# Designing a minibinder for an HMA domain-containing protein

A phenylalanine near the target's N-terminus offers its ring to two binder helices at once. The target is an HMA domain-containing protein from Bacillota, possibly a single domain of it, and the binder is a 94-residue minibinder.

Target sequence: MMIPVSKWDFIMKAVSVRSYLPGRIRLQSNRLVNNKSLSAQVYQYISSYKEIDTVEVNTVTGSVLLMYKPQILRSNRELAEIEHYIRTHVERRP

Starting binder: NKLEKEIRELQKKFRKIAEELKKELKKELKKNPKLKRYKIEFNFLYAIAQSYKKEVKAKGKLSKEDKKEQIEFLKIIIKLFEELKKKFEKAIKQ

Folding the sequences together gives this model.
Amino acid sequence: MMIPVSKWDFIMKAVSVRSYLPGRIRLQSNRLVNNKSLSAQVYQYISSYKEIDTVEVNTVTGSVLLMYKPQILRSNRELAEIEHYIRTHVERRP
Amino acid sequence: NKLEKEIRELQKKFRKIAEELKKELKKELKKNPKLKRYKIEFNFLYAIAQSYKKEVKAKGKLSKEDKKEQIEFLKIIIKLFEELKKKFEKAIKQ
């Protein structure tokens, strides 16, 4: 499949999905490690969605933890599509 | 050479669209603070672009393959800024 041109398709290619549970997602990106400027903007951008309860960005590990109420997040079509992508793309990295 | 020329043209195009959108955001946010989410998205995408610029600078001399990768990145980030500008201008009309 040719790469979709949406912002989320671009972003999701730069991260690994470490874990998924309904209401709790953990992502990983090496680009966040020791990058306080990018990490701050990632935090601010994700936090701007009212459907997300908690965002934690760890600049030591490059980890992003998201917590939310599934029924609330899924009421936002954009976020529901991203959650579906994440649920189906949990990776095991060597 | 041809790859270096294309990179410079894309960098110039990126600077132009980013500066134009930045000015438009500043002007329109004074009129309607509800548009703040578009500035948050701008800052996020701009931080990604700046992080990538830093990575490229850290490599020093670029291989032919590195230059092709840079071209691909620049095309994608320009398209994302163009999409944001269109979305923002549509929101201004409403």

All structures and binding effects here are computed, and none has been tested experimentally. Each variant is compared with the template, the best design so far. Residues belong to the binder unless marked as the target's.

1. E41 forms a salt bridge with target K7 and touches target Y45, while F73 rests on target F10. Would I regret ordering E41→D + F73→M? Result: Probably; predicted binding gets worse. M73 keeps its partner, but D41 loses the bridge, likely because aspartate is one carbon shorter.

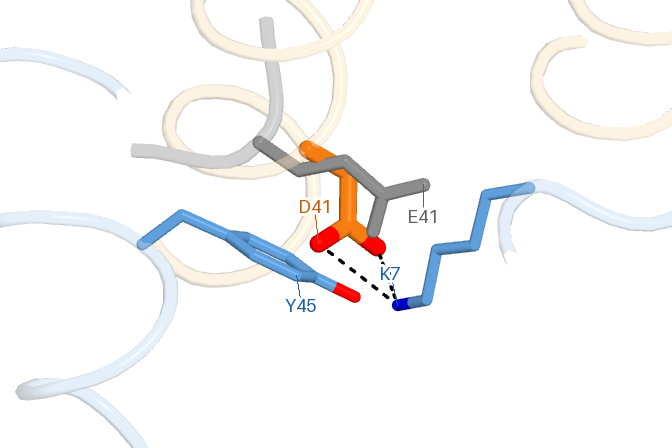
E41→D beside target K7 and Y45, with the old side chain gray, the new one orange and target residues blue. Dashes in these pictures mark polar contacts in a single prediction; the text goes by what most predictions agree on, which may be fewer bonds.

2. A47 sits against target Q41, and E41 pairs with target K7. Would swapping in E41→D + A47→I be an upgrade? Result: No, a large predicted downgrade. No reliable binding arrangement emerges. Branched isoleucine may crowd a close approach between helices, compounding the shortened acid.

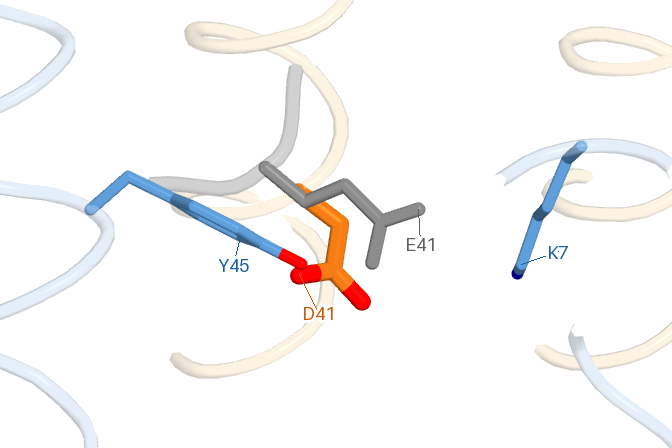
E41→D with target K7 and Y45.

3. On helix 2, I48 touches target F10 and E55 forms a salt bridge with target R31. Does I48→E + E55→A make a better or a worse binder? Result: A far worse one, as modelled. The binder's placement is uncertain. Burying a charge and removing an ion pair could both contribute.

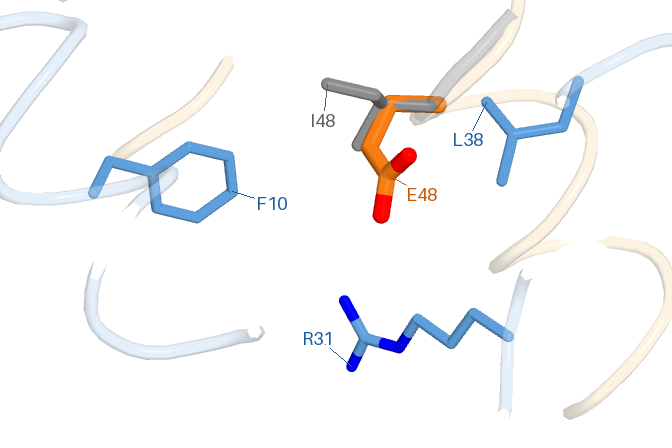
I48→E, overlaid on the template's pose, with target F10, R31 and L38.

4. I40 lies against target Y45 and S48, and K79 against target V5. Is I40→Q + K79→L an order I'd regret? Result: Probably; predicted binding falls sharply. The model yields no trustworthy contacts. Polar glutamine may cover the tyrosine ring poorly, though neither change is isolated.

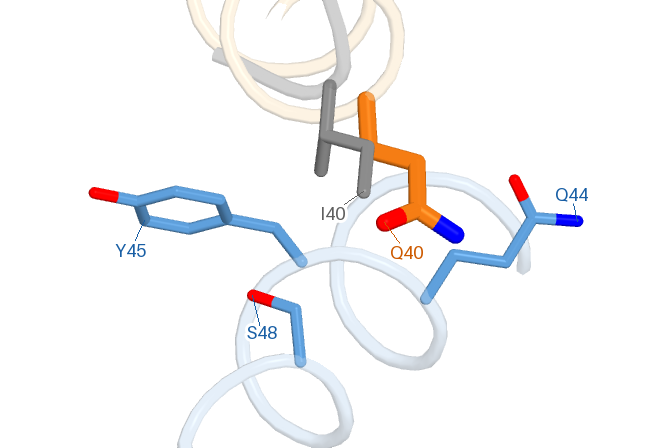
I40→Q with target Q44, Y45 and S48.

5. S51 only grazes target N35 and L38, while K79 contacts target V5. Suppose someone swaps in S51→Q + K79→H: is that an upgrade? Result: Yes, a predicted upgrade, and both changes enter the template. Q51 hydrogen-bonds to target N35 and nestles against target L38, whereas H79 makes no consistent contact here. Glutamine's longer reach is the likelier explanation.

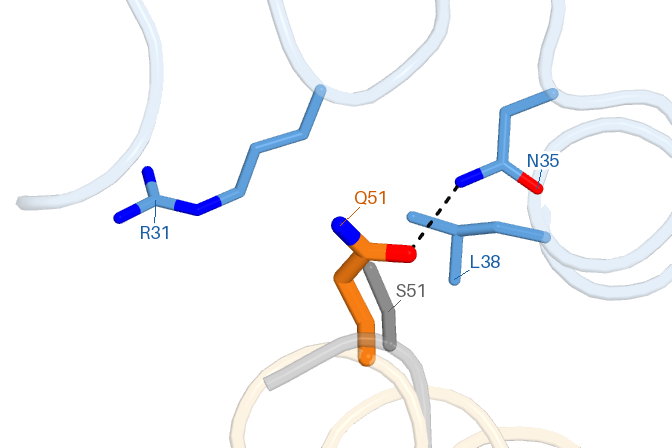
S51→Q with target R31, N35 and L38.

6. E41 contacts target K7 and Y45, and F44 lies among target I11, V42 and Y45. Is the binder better or worse with E41→Q + F44→M? Result: Much worse, by prediction. It finds no dependable position, plausibly because a charge pair and a central aromatic ring disappear together.

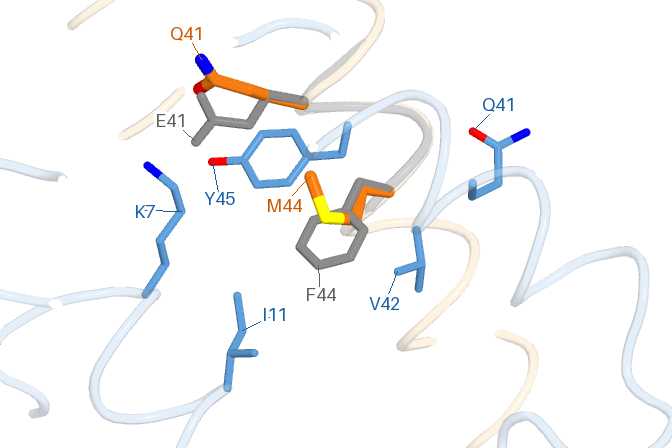
E41→Q + F44→M, overlaid on the template's pose, with target K7, I11, V42 and Y45.

7. On helix 3, K68 has no regular target partner, while L80 touches target K7 and F10. Would I regret ordering K68→E + L80→I? Result: Not really; predicted binding is about the same, and the template stays. I80 keeps both partners, E68 remains unengaged, and I77 now touches target F10. Position 80 seems to tolerate a similarly sized hydrophobic residue.

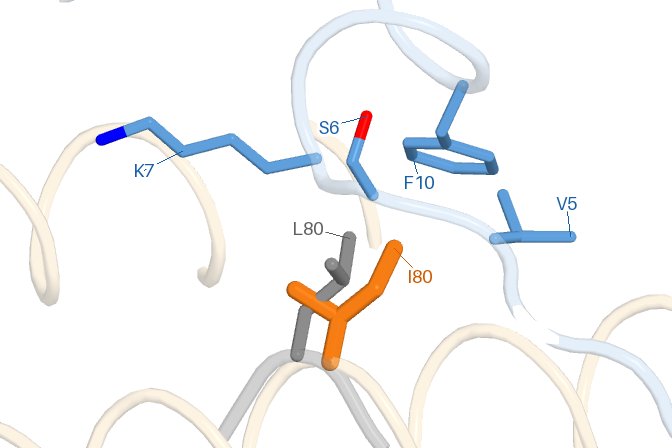
L80→I with target V5, S6, K7 and F10.

8. I40 and F44 both lean on target Y45. Would I40→Y + F44→W be an upgrade? Result: No, a steep downgrade in predicted binding. Y40 adds target Q44, W44 trades target I11 for target W8, and the binder shifts, reducing packing at E41 and E55. The larger rings probably disturb the fit despite making new contacts.

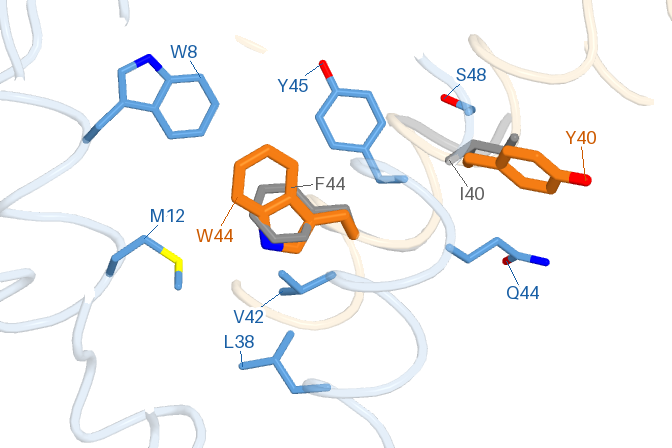
I40→Y + F44→W with target W8, V42, Q44, Y45 and S48.

9. N43 just brushes target Q41, and E55 pairs with target R31. Does N43→Y + E55→W give a better or a worse binder? Result: A far worse one in the model. Its bound position is unresolved. Tryptophan cannot replace the salt bridge, and tyrosine may add crowding.

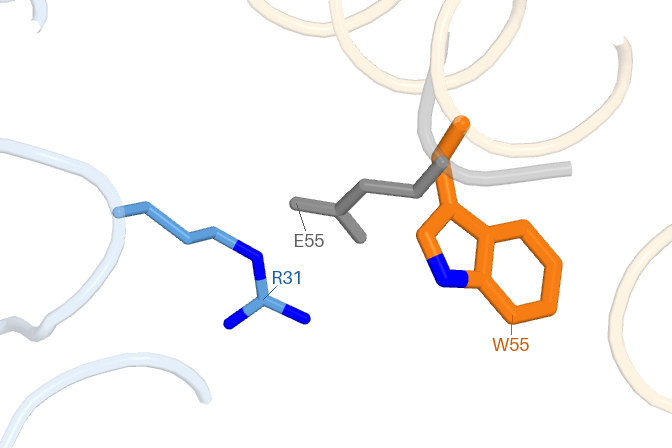
E55→W, overlaid on the template's pose, with target R31.

10. F44 contacts target I11, V42 and Y45, and A47 faces target Q41. Is F44→Y + A47→K something I'd regret ordering? Result: Probably; expected binding is much worse. No convincing complex forms. A hydroxyl in a hydrophobic patch and a long charged chain replacing a methyl are both plausible liabilities.

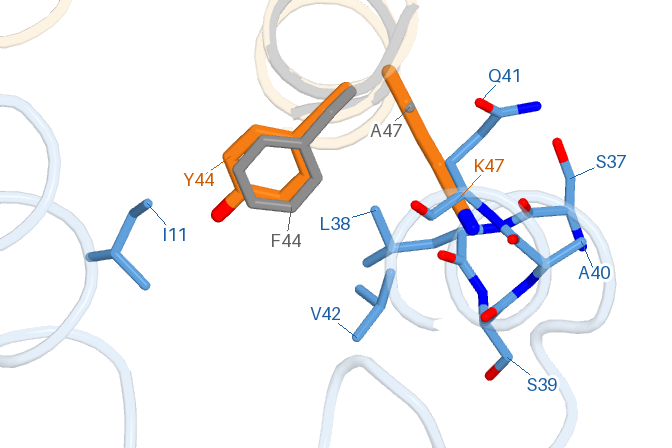
F44→Y + A47→K, overlaid on the template's pose, with target I11, L38, Q41 and V42.

11. F44 covers the patch around target V42, and F73 meets target F10. Suppose someone swaps in F44→Q + F73→M: is that an upgrade? Result: No, a major predicted downgrade. The new contacts are too uncertain to read. Glutamine probably suits the oily patch poorly, although F73→M may share the cost.

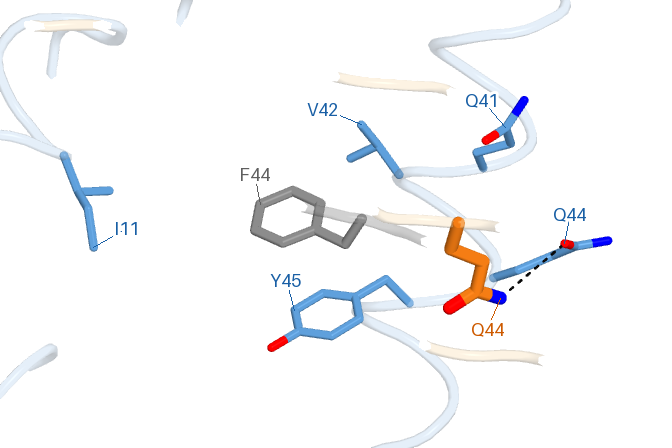
F44→Q with target I11, V42 and Y45.

12. E55 bridges to target R31, and I76 touches target F10. Does E55→W + I76→M leave the binder better or worse? Result: Far worse, as computed. M76 still reaches target F10, but W55 has no lasting contact, which points to the lost salt bridge.

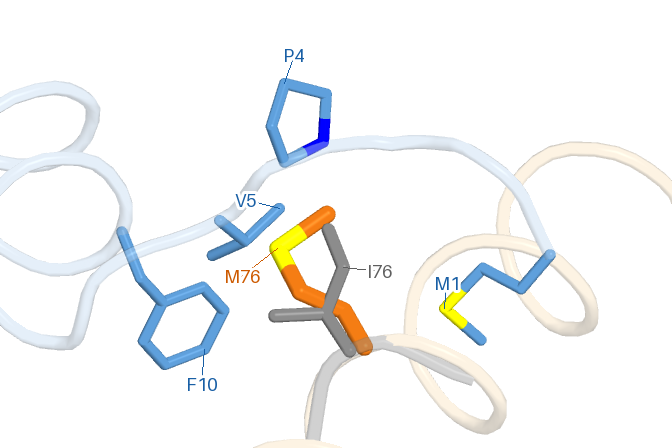
I76→M with target P4, V5 and F10.

13. F44 sits against target I11, V42 and Y45, while E55 complements target R31. Would I regret ordering F44→M + E55→R? Result: Probably; predicted binding drops greatly. M44 loses target V42, and R55 puts a positive charge beside target R31. Repulsion and poorer filling likely outweigh the packing gained elsewhere.

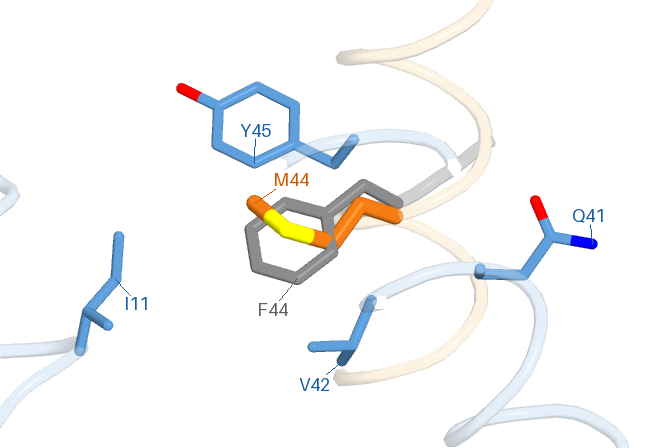
F44→M with target I11, Q41, V42 and Y45.

14. F44 occupies that same patch, and F73 rests against target F10. Would F44→M + F73→I be an upgrade? Result: No, a predicted downgrade. M44 again misses target V42, and I73 makes no stable contact. The milder loss than in variant 13 suggests that the charge reversal there is especially costly.

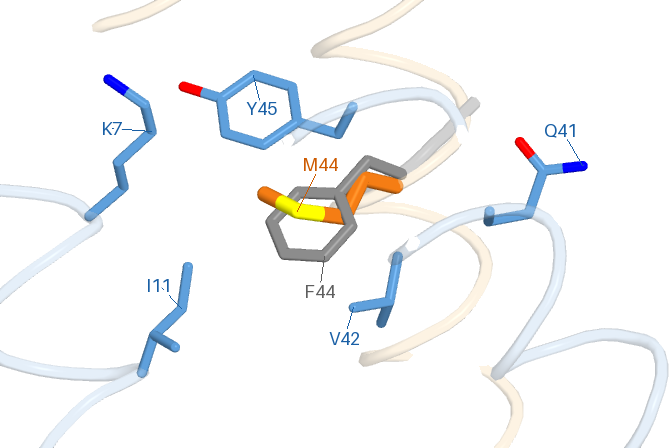
F44→M with target K7, I11, V42 and Y45.

15. Q51 hydrogen-bonds to target N35 and touches target L38, while K75 lacks a steady partner. Does Q51→Y + K75→M make a better or a worse binder? Result: A much worse one, by prediction. Y51 lies against target R31, N35 and L38 without the hydrogen bond, and M75 stays unengaged. Added bulk appears a poor substitute for the amide.

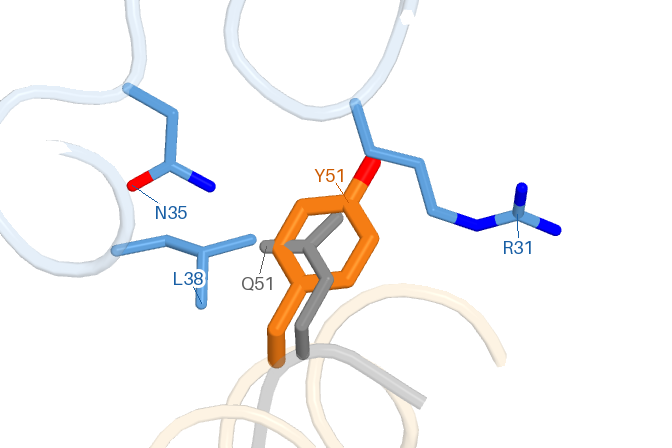
Q51→Y with target R31, N35 and L38.

16. K68 makes no persistent target contact, and I76 leans on target F10. Is K68→E + I76→N an order I'd regret? Result: No, predicted binding improves, and this becomes the template. N76 touches target V5 and F10, while E68 stays free. K75 reaches target M2 and I77 meets target F10, though E41 loses packing against target K7. Since K68→E also appears in the neutral variant 7, asparagine may be helping helix 3 settle against the target's N-terminal segment, but it is never tested alone.

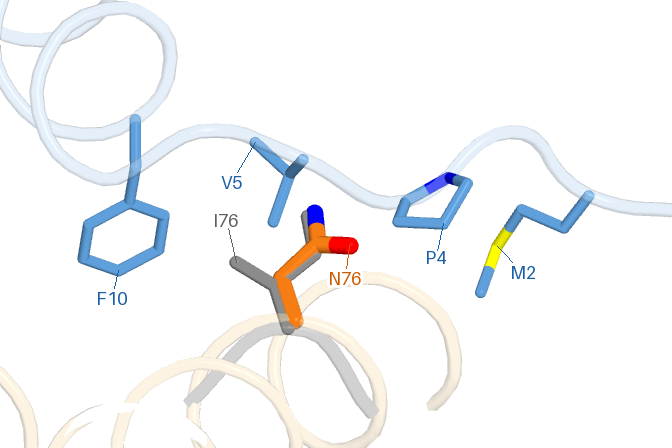
I76→N with target M2, P4, V5 and F10.

The best design overall is variant 16, carrying S51→Q + K68→E + I76→N + K79→H, and it is predicted to bind far better than the start. In its confidently modelled interface, H79 touches target P4 and V5 and hydrogen-bonds to the latter's backbone.

Final binder: NKLEKEIRELQKKFRKIAEELKKELKKELKKNPKLKRYKIEFNFLYAIAQQYKKEVKAKGKLSKEDKEEQIEFLKNIIHLFEELKKKFEKAIKQ

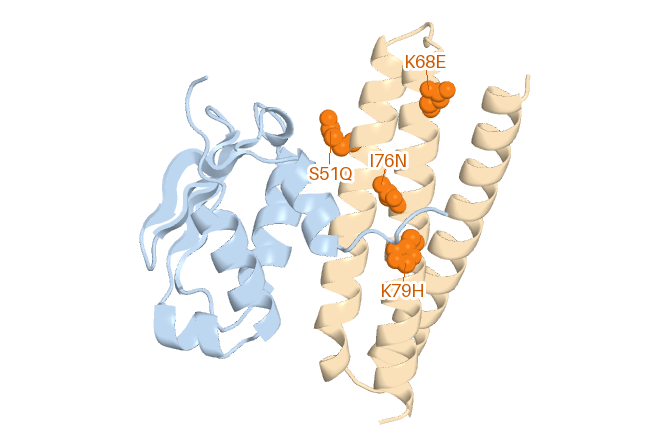
The final complex, with the target pale blue, the binder pale orange and side chains that differ from the start as orange spheres.

For this target, the predictions favor a hydrophobic center flanked by matched charges, although paired changes leave each position's role an inference. On helix 2, that means phenylalanine at 44 against target I11, V42 and Y45, isoleucines at 40 and 48, and a small residue at 47. Glutamates at 41 and 55 reach target K7 and R31, and glutamine at 51 hydrogen-bonds to target N35.

On helix 3, they favor F73, I77 and leucine or isoleucine at 80 around target F10, with polar N76 and H79 beside the target's N-terminal loop. They argue against shortening, neutralizing or reversing the two bridging acids, replacing F44, putting charge into the hydrophobic center, and adding bulky rings along helix 2.